Fitting an antibody to a DUF433 protein

How does an antibody hold a surface where greasy and charged side chains lie side by side? Covering aromatic rings can favor binding, but covering a charge costs water contacts that the binder must repay. This is the problem posed by a patch of helices and loops on a DUF433 domain-containing protein from Bacteroidota. All structures and binding effects described here are computed, and none has been measured in a laboratory.

The target sequence is: MQTLASYITVNPNIQFGKPVFKGTRVPVESLFWHLEKGISLNSFLEDFPSVAKNQAEAVIEWSAKHFAIPAIIEDETTIG

The starting antibody Fv is: VH: EVQLVESGGGLVQPGGSLRLSCAASGFDIGFRDIHWVRQAPGKGLEWVAYIRVFGSLTDYADSVKGRFTISADTSKNTAYLQMNSLRAEDTAVYYCSREDWEVESGVTFAYWGQGTLVTVSS VL: DIQMTQSPSSLSASVGDRVTITCRASQAIDDELAWYQQKPGKAPKLLIYAASTLQSGVPSRFSGSGSGTDFTLTISSLQPEDFATYYCQSGYYPATFGQGTKVEIK

Computed backbone of the complex, before any changes:
């Protein structure tokens, strides 16, 4: 069984407790900032060679699966 | 090649202001943590401030909080340290540094500029 | 904040000597410890990170050891270019530095 913990680490002493790619100090959010600015996944991996392609792809896939759940939209509207 | 070049140092009187620049090349400062570290003459190293542009994070050492402001302009690939209400104890060489994220380690300063001298004196 | 205490504050040595510098953290920092070399008028240069891992391009005569609170930098055979000031640094946020150890020619 593959879990997100296979690809990322959360440690309060690393990056203020923000998720990083396992084995690095590269914040997971940096991948999404690169993508938001129109920078390709391959260019991100060249920027951060310590991050494996499968780690980045796993995070993207996990995120996509979580946006496929209707409850995420309902949670946003009910909690306010 | 990663390079950092500081500028803007000089002589200033107590209570005065000065703005330091850290021009970066070889990487986009928007995607890294840029730090300022200073060294008073004949003394050790003291962390001053950092910025993460994409993430909107800044923090400061207690000794400068409220007086110094770190900022960046990604279109110029340059970070800035605005220093106000300067005191004699702010006299130092100011280095900018990029934190290394490629190692499985704590905060590590692998890239440094040459430094710029700030002298606060009457 | 974590206080880093280096020992000694200075030392005199000859080329070829084995030099040992120690660093103590005020609380445990696992292996999150870096060592820097600084020559007069120059920026610090990273030598060792994660307590014992040599930065690329650093000669193998430099080594680091320790974990927790007690750390050691060793220069196995001192060379003329090694006369400098050495700093340890805690990698826990916020980063804090030892006061430095000046290694001088005897």
């Amino acid at each position: 069984m593959q879990t997100l913990a296979s690809y990322i680490t959360v440690n309060p002493n690393i990056q203020f407790g923000k998720p990083v790619f396992k084995g690095t100090r590269v914040p997971v959010e940096s991948l999404f900032w690169h993508l938001e600015k129109g920078i390709s996944l391959n260019s991100f991996l060249e920027d951060f060679p310590s991050v494996a392609k499968n780690q980045a792809e796993a995070v993207i896939e996990w995120s996509a699966k979580h946006f496929a759940i209707p409850a995420i939209i309902e949670d946003e509207t009910t909690i306010g | 090649e990663v390079q950092l070049v500081e500028s803007g140092g000089g002589l200033v009187q107590p209570g005065g202001s000065l703005r330091l620049s850290c021009a970066a090349s070889g990487f986009d400062i928007g995607f890294r943590d840029i730090h300022w570290v200073r060294q008073a003459p004949g003394k050790g190293l003291e962390w001053v401030a950092y910025i993460r542009v994409f993430g909107s994070l800044t923090d400061y050492a207690d000794s400068v909080k409220g007086r110094f402001t770190i900022s960046a302009d990604t279109s110029k690939n340059t970070a800035y340290l605005q220093m106000n209400s300067l005191r004699a104890e702010d006299t130092a060489v100011y280095y900018c540094s990029r934190e290394d994220w490629e190692v499985e380690s704590g905060v590590t300063f692998a890239y440094w500029g040459q430094g710029t001298l700030v002298t606060v004196s009457s | 904040d974590i206080q880093m205490t280096q020992s000694p504050s200075s030392l005199s040595a000859s080329v070829g000597d084995r030099v040992t510098i120690t660093c103590r953290a005020s609380q445990a920092i696992d292996d999150e410890l870096a060592w820097y070399q600084q020559k007069p008028g120059k920026a610090p240069k990273l030598l060792i990170y994660a307590a014992s891992t040599l930065q690329s391009g650093v000669p193998s005569r430099f080594s680091g050891s320790g974990s927790g609170t007690d750390f050691t930098l060793t220069i196995s055979s001192l060379q003329p270019e090694d006369f400098a000031t050495y700093y340890c640094q805690s990698g826990y946020y916020p980063a804090t530095f030892g006061q430095g150890t000046k290694v001088e020619i005897k």

Numbering runs sequentially along each chain. Antibody residues are marked heavy or light, and the rest belong to the target. At the outset, heavy F31 and heavy F54 lie against the helix bearing W33. Heavy W101 rests among R25, V26, P27 and F48, heavy E99 forms a salt bridge with R25, and heavy Y50 and light Y93 meet F16. Each variant is made from the best design so far, the working design, and compared with it.

What happens with heavy F54M in CDR-H2 and heavy G106S in CDR-H3? The variant is predicted to bind worse and is dropped. The original ring lies against W33 and K37, while the glycine only grazes R25. A flexible methionine may substitute poorly for a flat ring, but the new pose is too uncertain to tell.

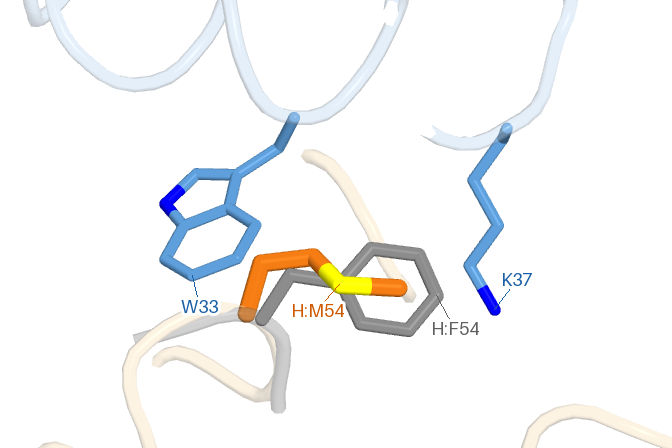
Heavy F54M beside W33 and K37, with the old side chain gray, the new one orange and target residues blue. Throughout, dashed lines are the polar contacts of just the one model drawn; the text follows the consensus of the predictions, so the two can differ.

How about heavy F31L in CDR-H1, together with heavy G55M, E102M and E104N? Weaker binding is predicted, so the starting design stays. Heavy F31 normally contacts W33, H34, K37 and I39, and heavy E102 hydrogen-bonds to S50. Losing either the ring or the carboxylate could hurt, though no reliable pose shows which matters.

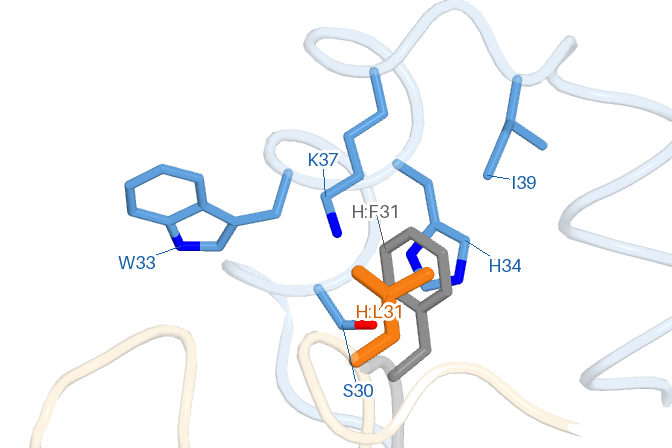
Heavy F31L near W33, H34, K37 and I39.

Do heavy S56R in CDR-H2 and light A95P in CDR-L3 make a difference? Predicted binding is about the same, and neither is kept. These positions have no lasting contact with the target before or after, which may explain why such different side chains are tolerated.

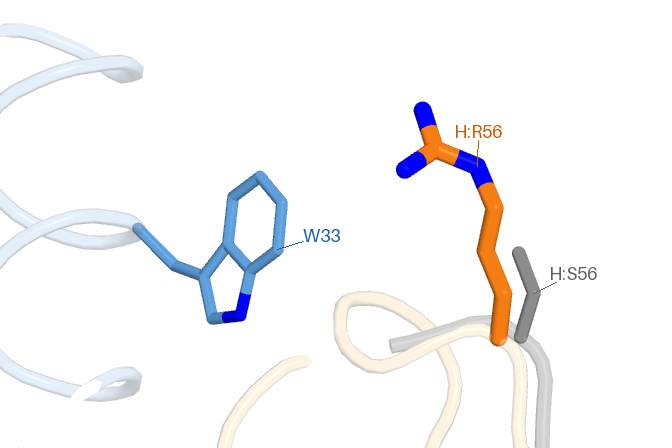
Heavy S56R and the target's W33.

What if CDR-H3 takes heavy E104N and G106S? The prediction hardly moves, and the pair is set aside. The asparagine gives up the glutamate's contact with G23 and, like the serine, just brushes R25. Hydrogen bonds from heavy R32 to D47 and heavy W101 to R25 disappear, but so does the close approach of two positive charges, heavy R52 and K18. The effects may offset each other. The tolerance of serine here also casts suspicion on heavy F54M in the first variant.

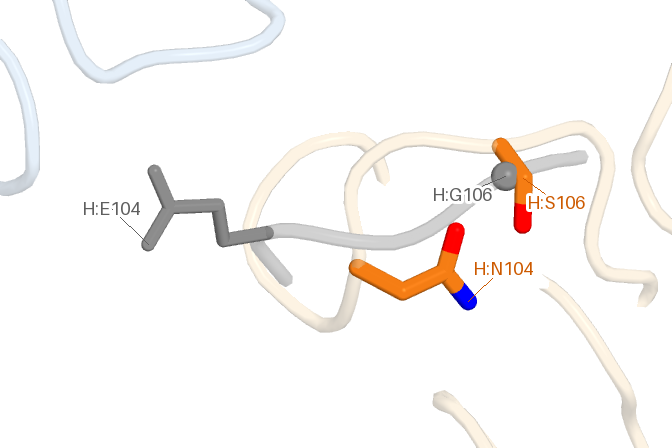
Heavy E104N and G106S, with the old binder laid onto the new pose and no target residue near enough to draw.

What comes of heavy V107L in CDR-H3 with light Y92F in CDR-L3? The variant is predicted to bind about as well and is not adopted. Leucine skims R25 as valine does. Phenylalanine stays against N13 but loses the tyrosine's hydrogen bond to it, suggesting that this bond contributes little.

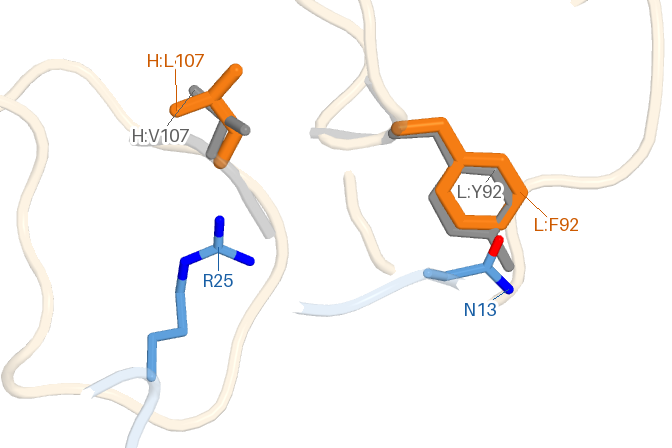
Light Y92F and heavy V107L with N13 and R25.

Where do heavy R52Q, L57V and G106A with light Y93M lead? Predicted binding stays level, so the working design stands. In CDR-H2, glutamine surrenders the arginine's salt bridge with E29 but keeps a hydrogen bond to Q15, touches W33, and turns an unfavorable approach to K18 into a hydrogen bond. That looks like a fair trade. Methionine maintains the F16 contact, the valine and alanine remain marginal, and heavy E104 newly reaches T9 and I14.

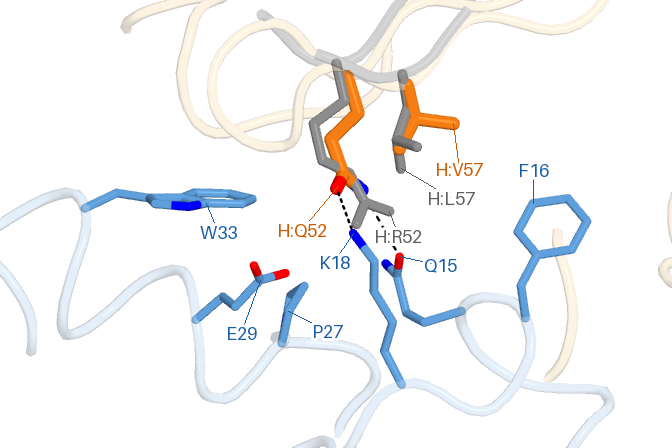
Heavy R52Q and L57V near Q15, K18, E29 and W33.

What about heavy F31Y with heavy G106S? This variant is predicted to bind more weakly and is discarded. Its pose is unreliable, but the serine has been tolerated once, which points toward the tyrosine. The space among W33, H34, K37 and I39 may not accommodate an added hydroxyl.

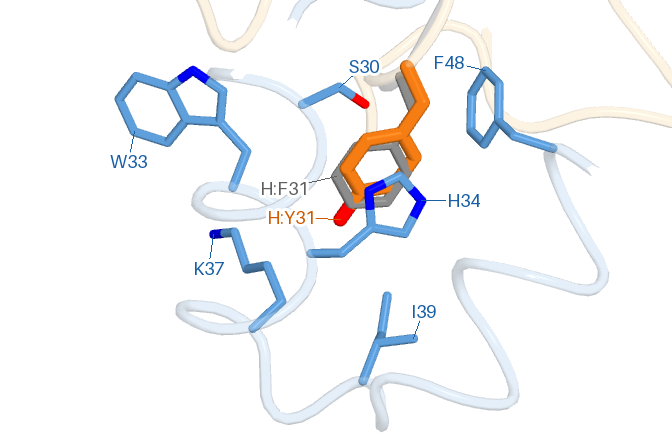
Heavy F31Y near W33, H34, K37 and I39.

How do heavy Y50W, F54W, S105Y and G106D fare? No clear change in binding is predicted, and none is retained. They enlarge the rings facing F16 and W33 and alter the CDR-H3 stretch beside R25. Without a dependable pose, this is weak evidence that the site accepts the extra bulk.

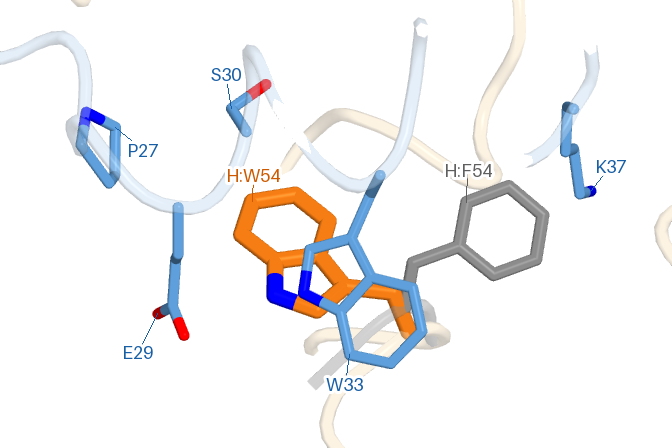
Heavy F54W near E29, W33 and K37.

Suppose heavy V107L is paired with light E32N in CDR-L1? The variant is predicted to bind better and becomes the working design. Leucine still only grazes R25, while asparagine brushes I14, where glutamate has no steady contact. Light Y92 also settles against I14, and heavy R52 no longer crowds K18. Since the leucine brought no gain earlier, removing a charge near the nonpolar I14 is a plausible cause, though it is not tested alone.

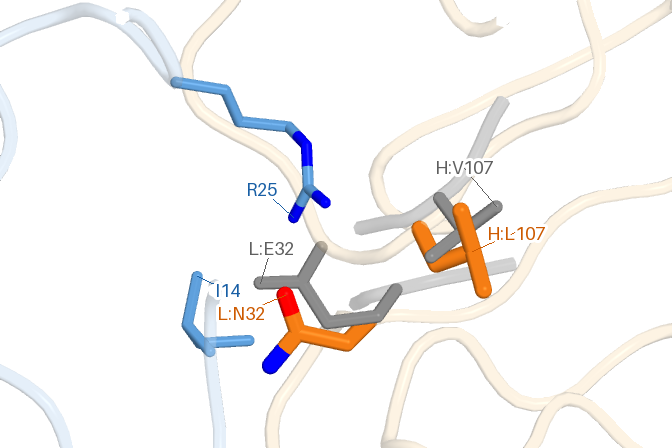
Heavy V107L and light E32N with I14 and R25.

What follows from heavy S105N and light N32D? Predicted binding worsens, and both are rejected. The backbone hydrogen bond from heavy 105 to R25 is lost, light 32 and light Y92 leave I14, and heavy R52 approaches K18 again. This fits the idea that an acid at light 32 is unfavorable, although the lost hydrogen bond could also be responsible.

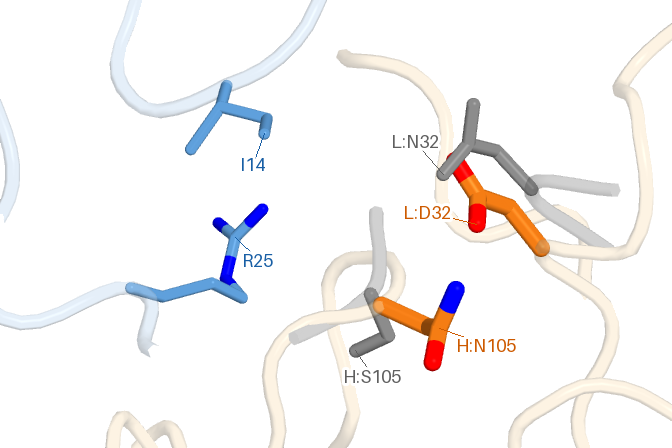
Heavy S105N and light N32D with I14 and R25.

And heavy R32N, R52N, S105D and L107F together? They are predicted to bind far worse and go no further. In the working design, heavy R32 forms a salt bridge with D47 and heavy R52 with E29. Short, neutral asparagines can make neither, and the other replacements change residues beside R25. No trustworthy pose emerges to divide the blame.

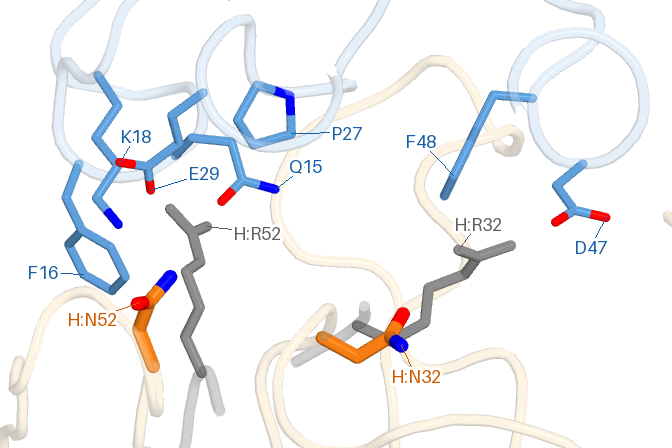
Heavy R52N and R32N near Q15, E29, D47 and F48.

What do heavy F54Y and E102D do? Binding is predicted to be much the same, leaving the working design in place. Tyrosine lies against W33 and K37, though the backbone hydrogen bond to W33 now made by phenylalanine is lost. In CDR-H3, the shorter aspartate preserves the contacts with F48, P49 and S50, hydrogen bonds included. Light Y92 slips off I14.

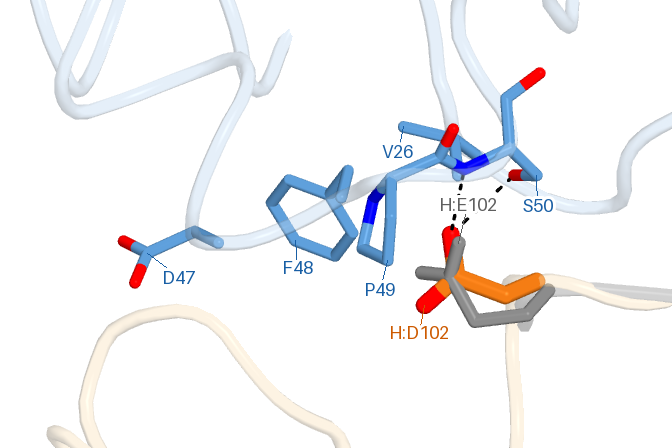
Heavy E102D beside F48, P49 and S50.

Does the picture change with heavy F54W and E104D? The prediction is essentially unchanged, and they are not carried forward. Tryptophan still meets W33, without the backbone hydrogen bond, and aspartate still meets G23. The larger ring and shorter acid find no new partners.

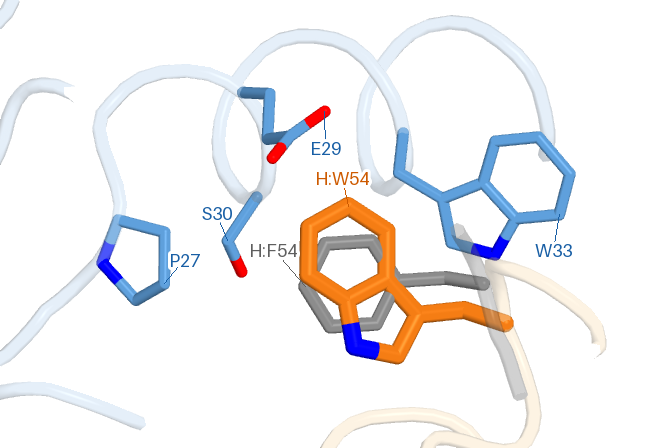
Heavy F54W near P27, E29, S30 and W33.

What if heavy E102D accompanies light Y93F? Predicted binding again holds steady, and the pair is left behind. Aspartate keeps its bonds to S50 and phenylalanine stays on F16, so the tyrosine hydroxyl seems dispensable. The salt bridge from heavy R32 to D47 and the contact of light Y92 with I14 both vanish without evident cost.

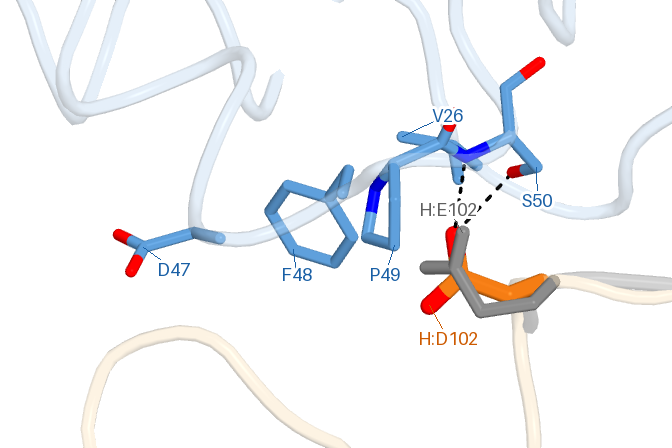
Heavy E102D with D47, F48, P49 and S50.

What of heavy F54Y, G55T and E102D with light T53S? This variant is predicted to bind far more tightly and becomes the working design. Tyrosine covers W33 and K37 and now hydrogen-bonds to E36. Threonine lightly touches W33, and heavy R52 closes against that ring too, although heavy R32 loses its salt bridge. Aspartate holds S50 as before, and light 53 in CDR-L2 stays clear of the target. Because heavy F54Y and E102D were neutral as a pair, the gain seems to need at least one of the other replacements. Perhaps threonine, less flexible than glycine, steadies CDR-H2 against the helix.

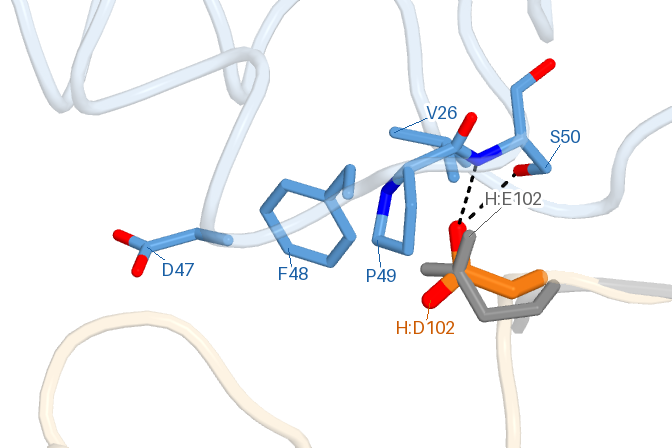
Heavy E102D next to F48, P49 and S50.

How does the interface respond to heavy Y54E and L107F? Far weaker binding is predicted, so neither stays. Glutamate touches W33 and gains a hydrogen bond to S30, but loses K37 and E36 and brings its negative charge close to E29. Heavy R52 leaves W33 and nears K18. The new phenylalanine presses on F16 and R25, while heavy W101 loses a backbone bond to V26. Charge repulsion is a likely contributor, and bulk at heavy 107 may be another.

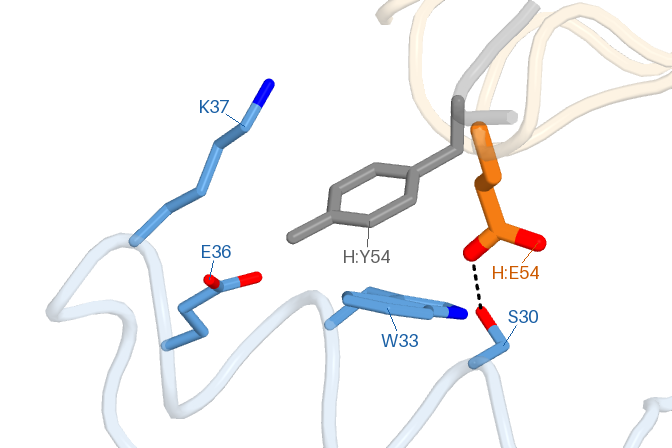
Heavy Y54E near S30, W33, E36 and K37.

What happens with heavy L57S and light Y93F? The variant is predicted to bind better and takes over as the working design. Heavy 57 in CDR-H2 has no steady target contact with either side chain, and light 93 rests on F16 with either ring. The contacts do not explain the gain, and light Y93F was neutral in different company.

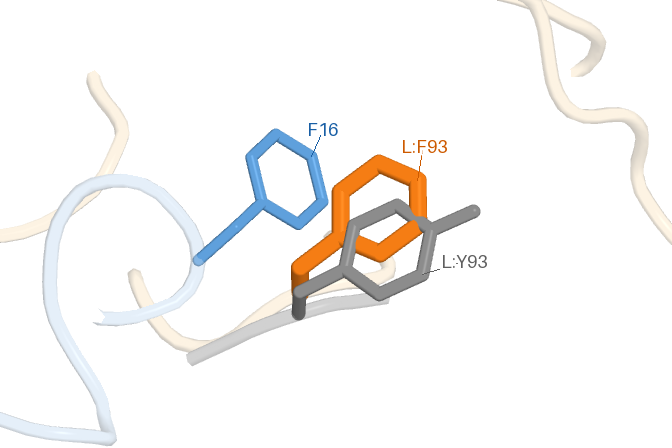
Light Y93F beside F16.

What about heavy Y54M, L107G and T108G with light F93Q? Predicted binding is far worse, and the variant is dropped. Methionine keeps W33 but loses K37 and E36. Glutamine stays on F16 and hydrogen-bonds to the backbone of N13, Q15 and F16, and the light chain gains bonds to R25. Meanwhile heavy W101 and V103 lose backbone bonds to V26 and R25, perhaps because the added glycines loosen CDR-H3. The new hydrogen bonds apparently cannot repay these losses.

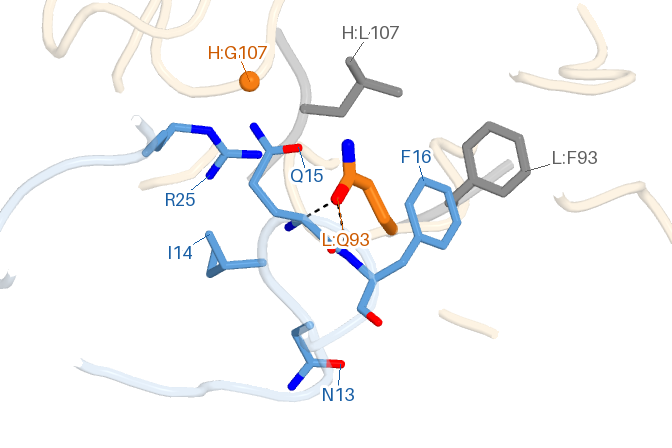
Light F93Q and heavy L107G near N13, Q15, F16 and R25.

The best design overall carries heavy F54Y, G55T, L57S, E102D and V107L, with light E32N, T53S and Y93F. It is predicted to bind far better than the start, with a confidently modelled interface.

Its sequence is: VH: EVQLVESGGGLVQPGGSLRLSCAASGFDIGFRDIHWVRQAPGKGLEWVAYIRVYTSSTDYADSVKGRFTISADTSKNTAYLQMNSLRAEDTAVYYCSREDWDVESGLTFAYWGQGTLVTVSS VL: DIQMTQSPSSLSASVGDRVTITCRASQAIDDNLAWYQQKPGKAPKLLIYAASSLQSGVPSRFSGSGSGTDFTLTISSLQPEDFATYYCQSGYFPATFGQGTKVEIK

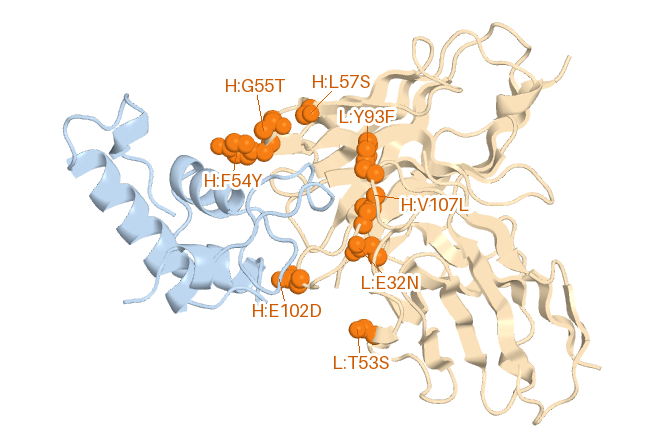
The final complex, with the target pale blue, the binder pale orange and side chains that differ from the start as orange spheres.

So what does this target want? Along the W33 helix, the predictions favor phenylalanine at heavy 31 and an aromatic ring at heavy 54, best of all tyrosine reaching E36 with threonine beside it. Heavy 52 supplies a long hydrogen-bond donor for Q15, and heavy R32 meets D47 and F48. In CDR-H3, the favored design retains heavy E99 against R25, heavy W101 across R25 to P27, and backbone hydrogen bonds to R25 and V26, although those two side chains are never varied. Either acid at heavy 102 serves S50. F16 is covered by heavy Y50 and a nonpolar side chain at light 93, and neutral asparagine is favored at light 32 near I14.

The predictions discourage leucine or tyrosine at heavy 31, methionine or glutamate at heavy 54, an acid at light 32, and phenylalanine or glycine at heavy 107. Since every variant combines replacements, each of these preferences remains an inference.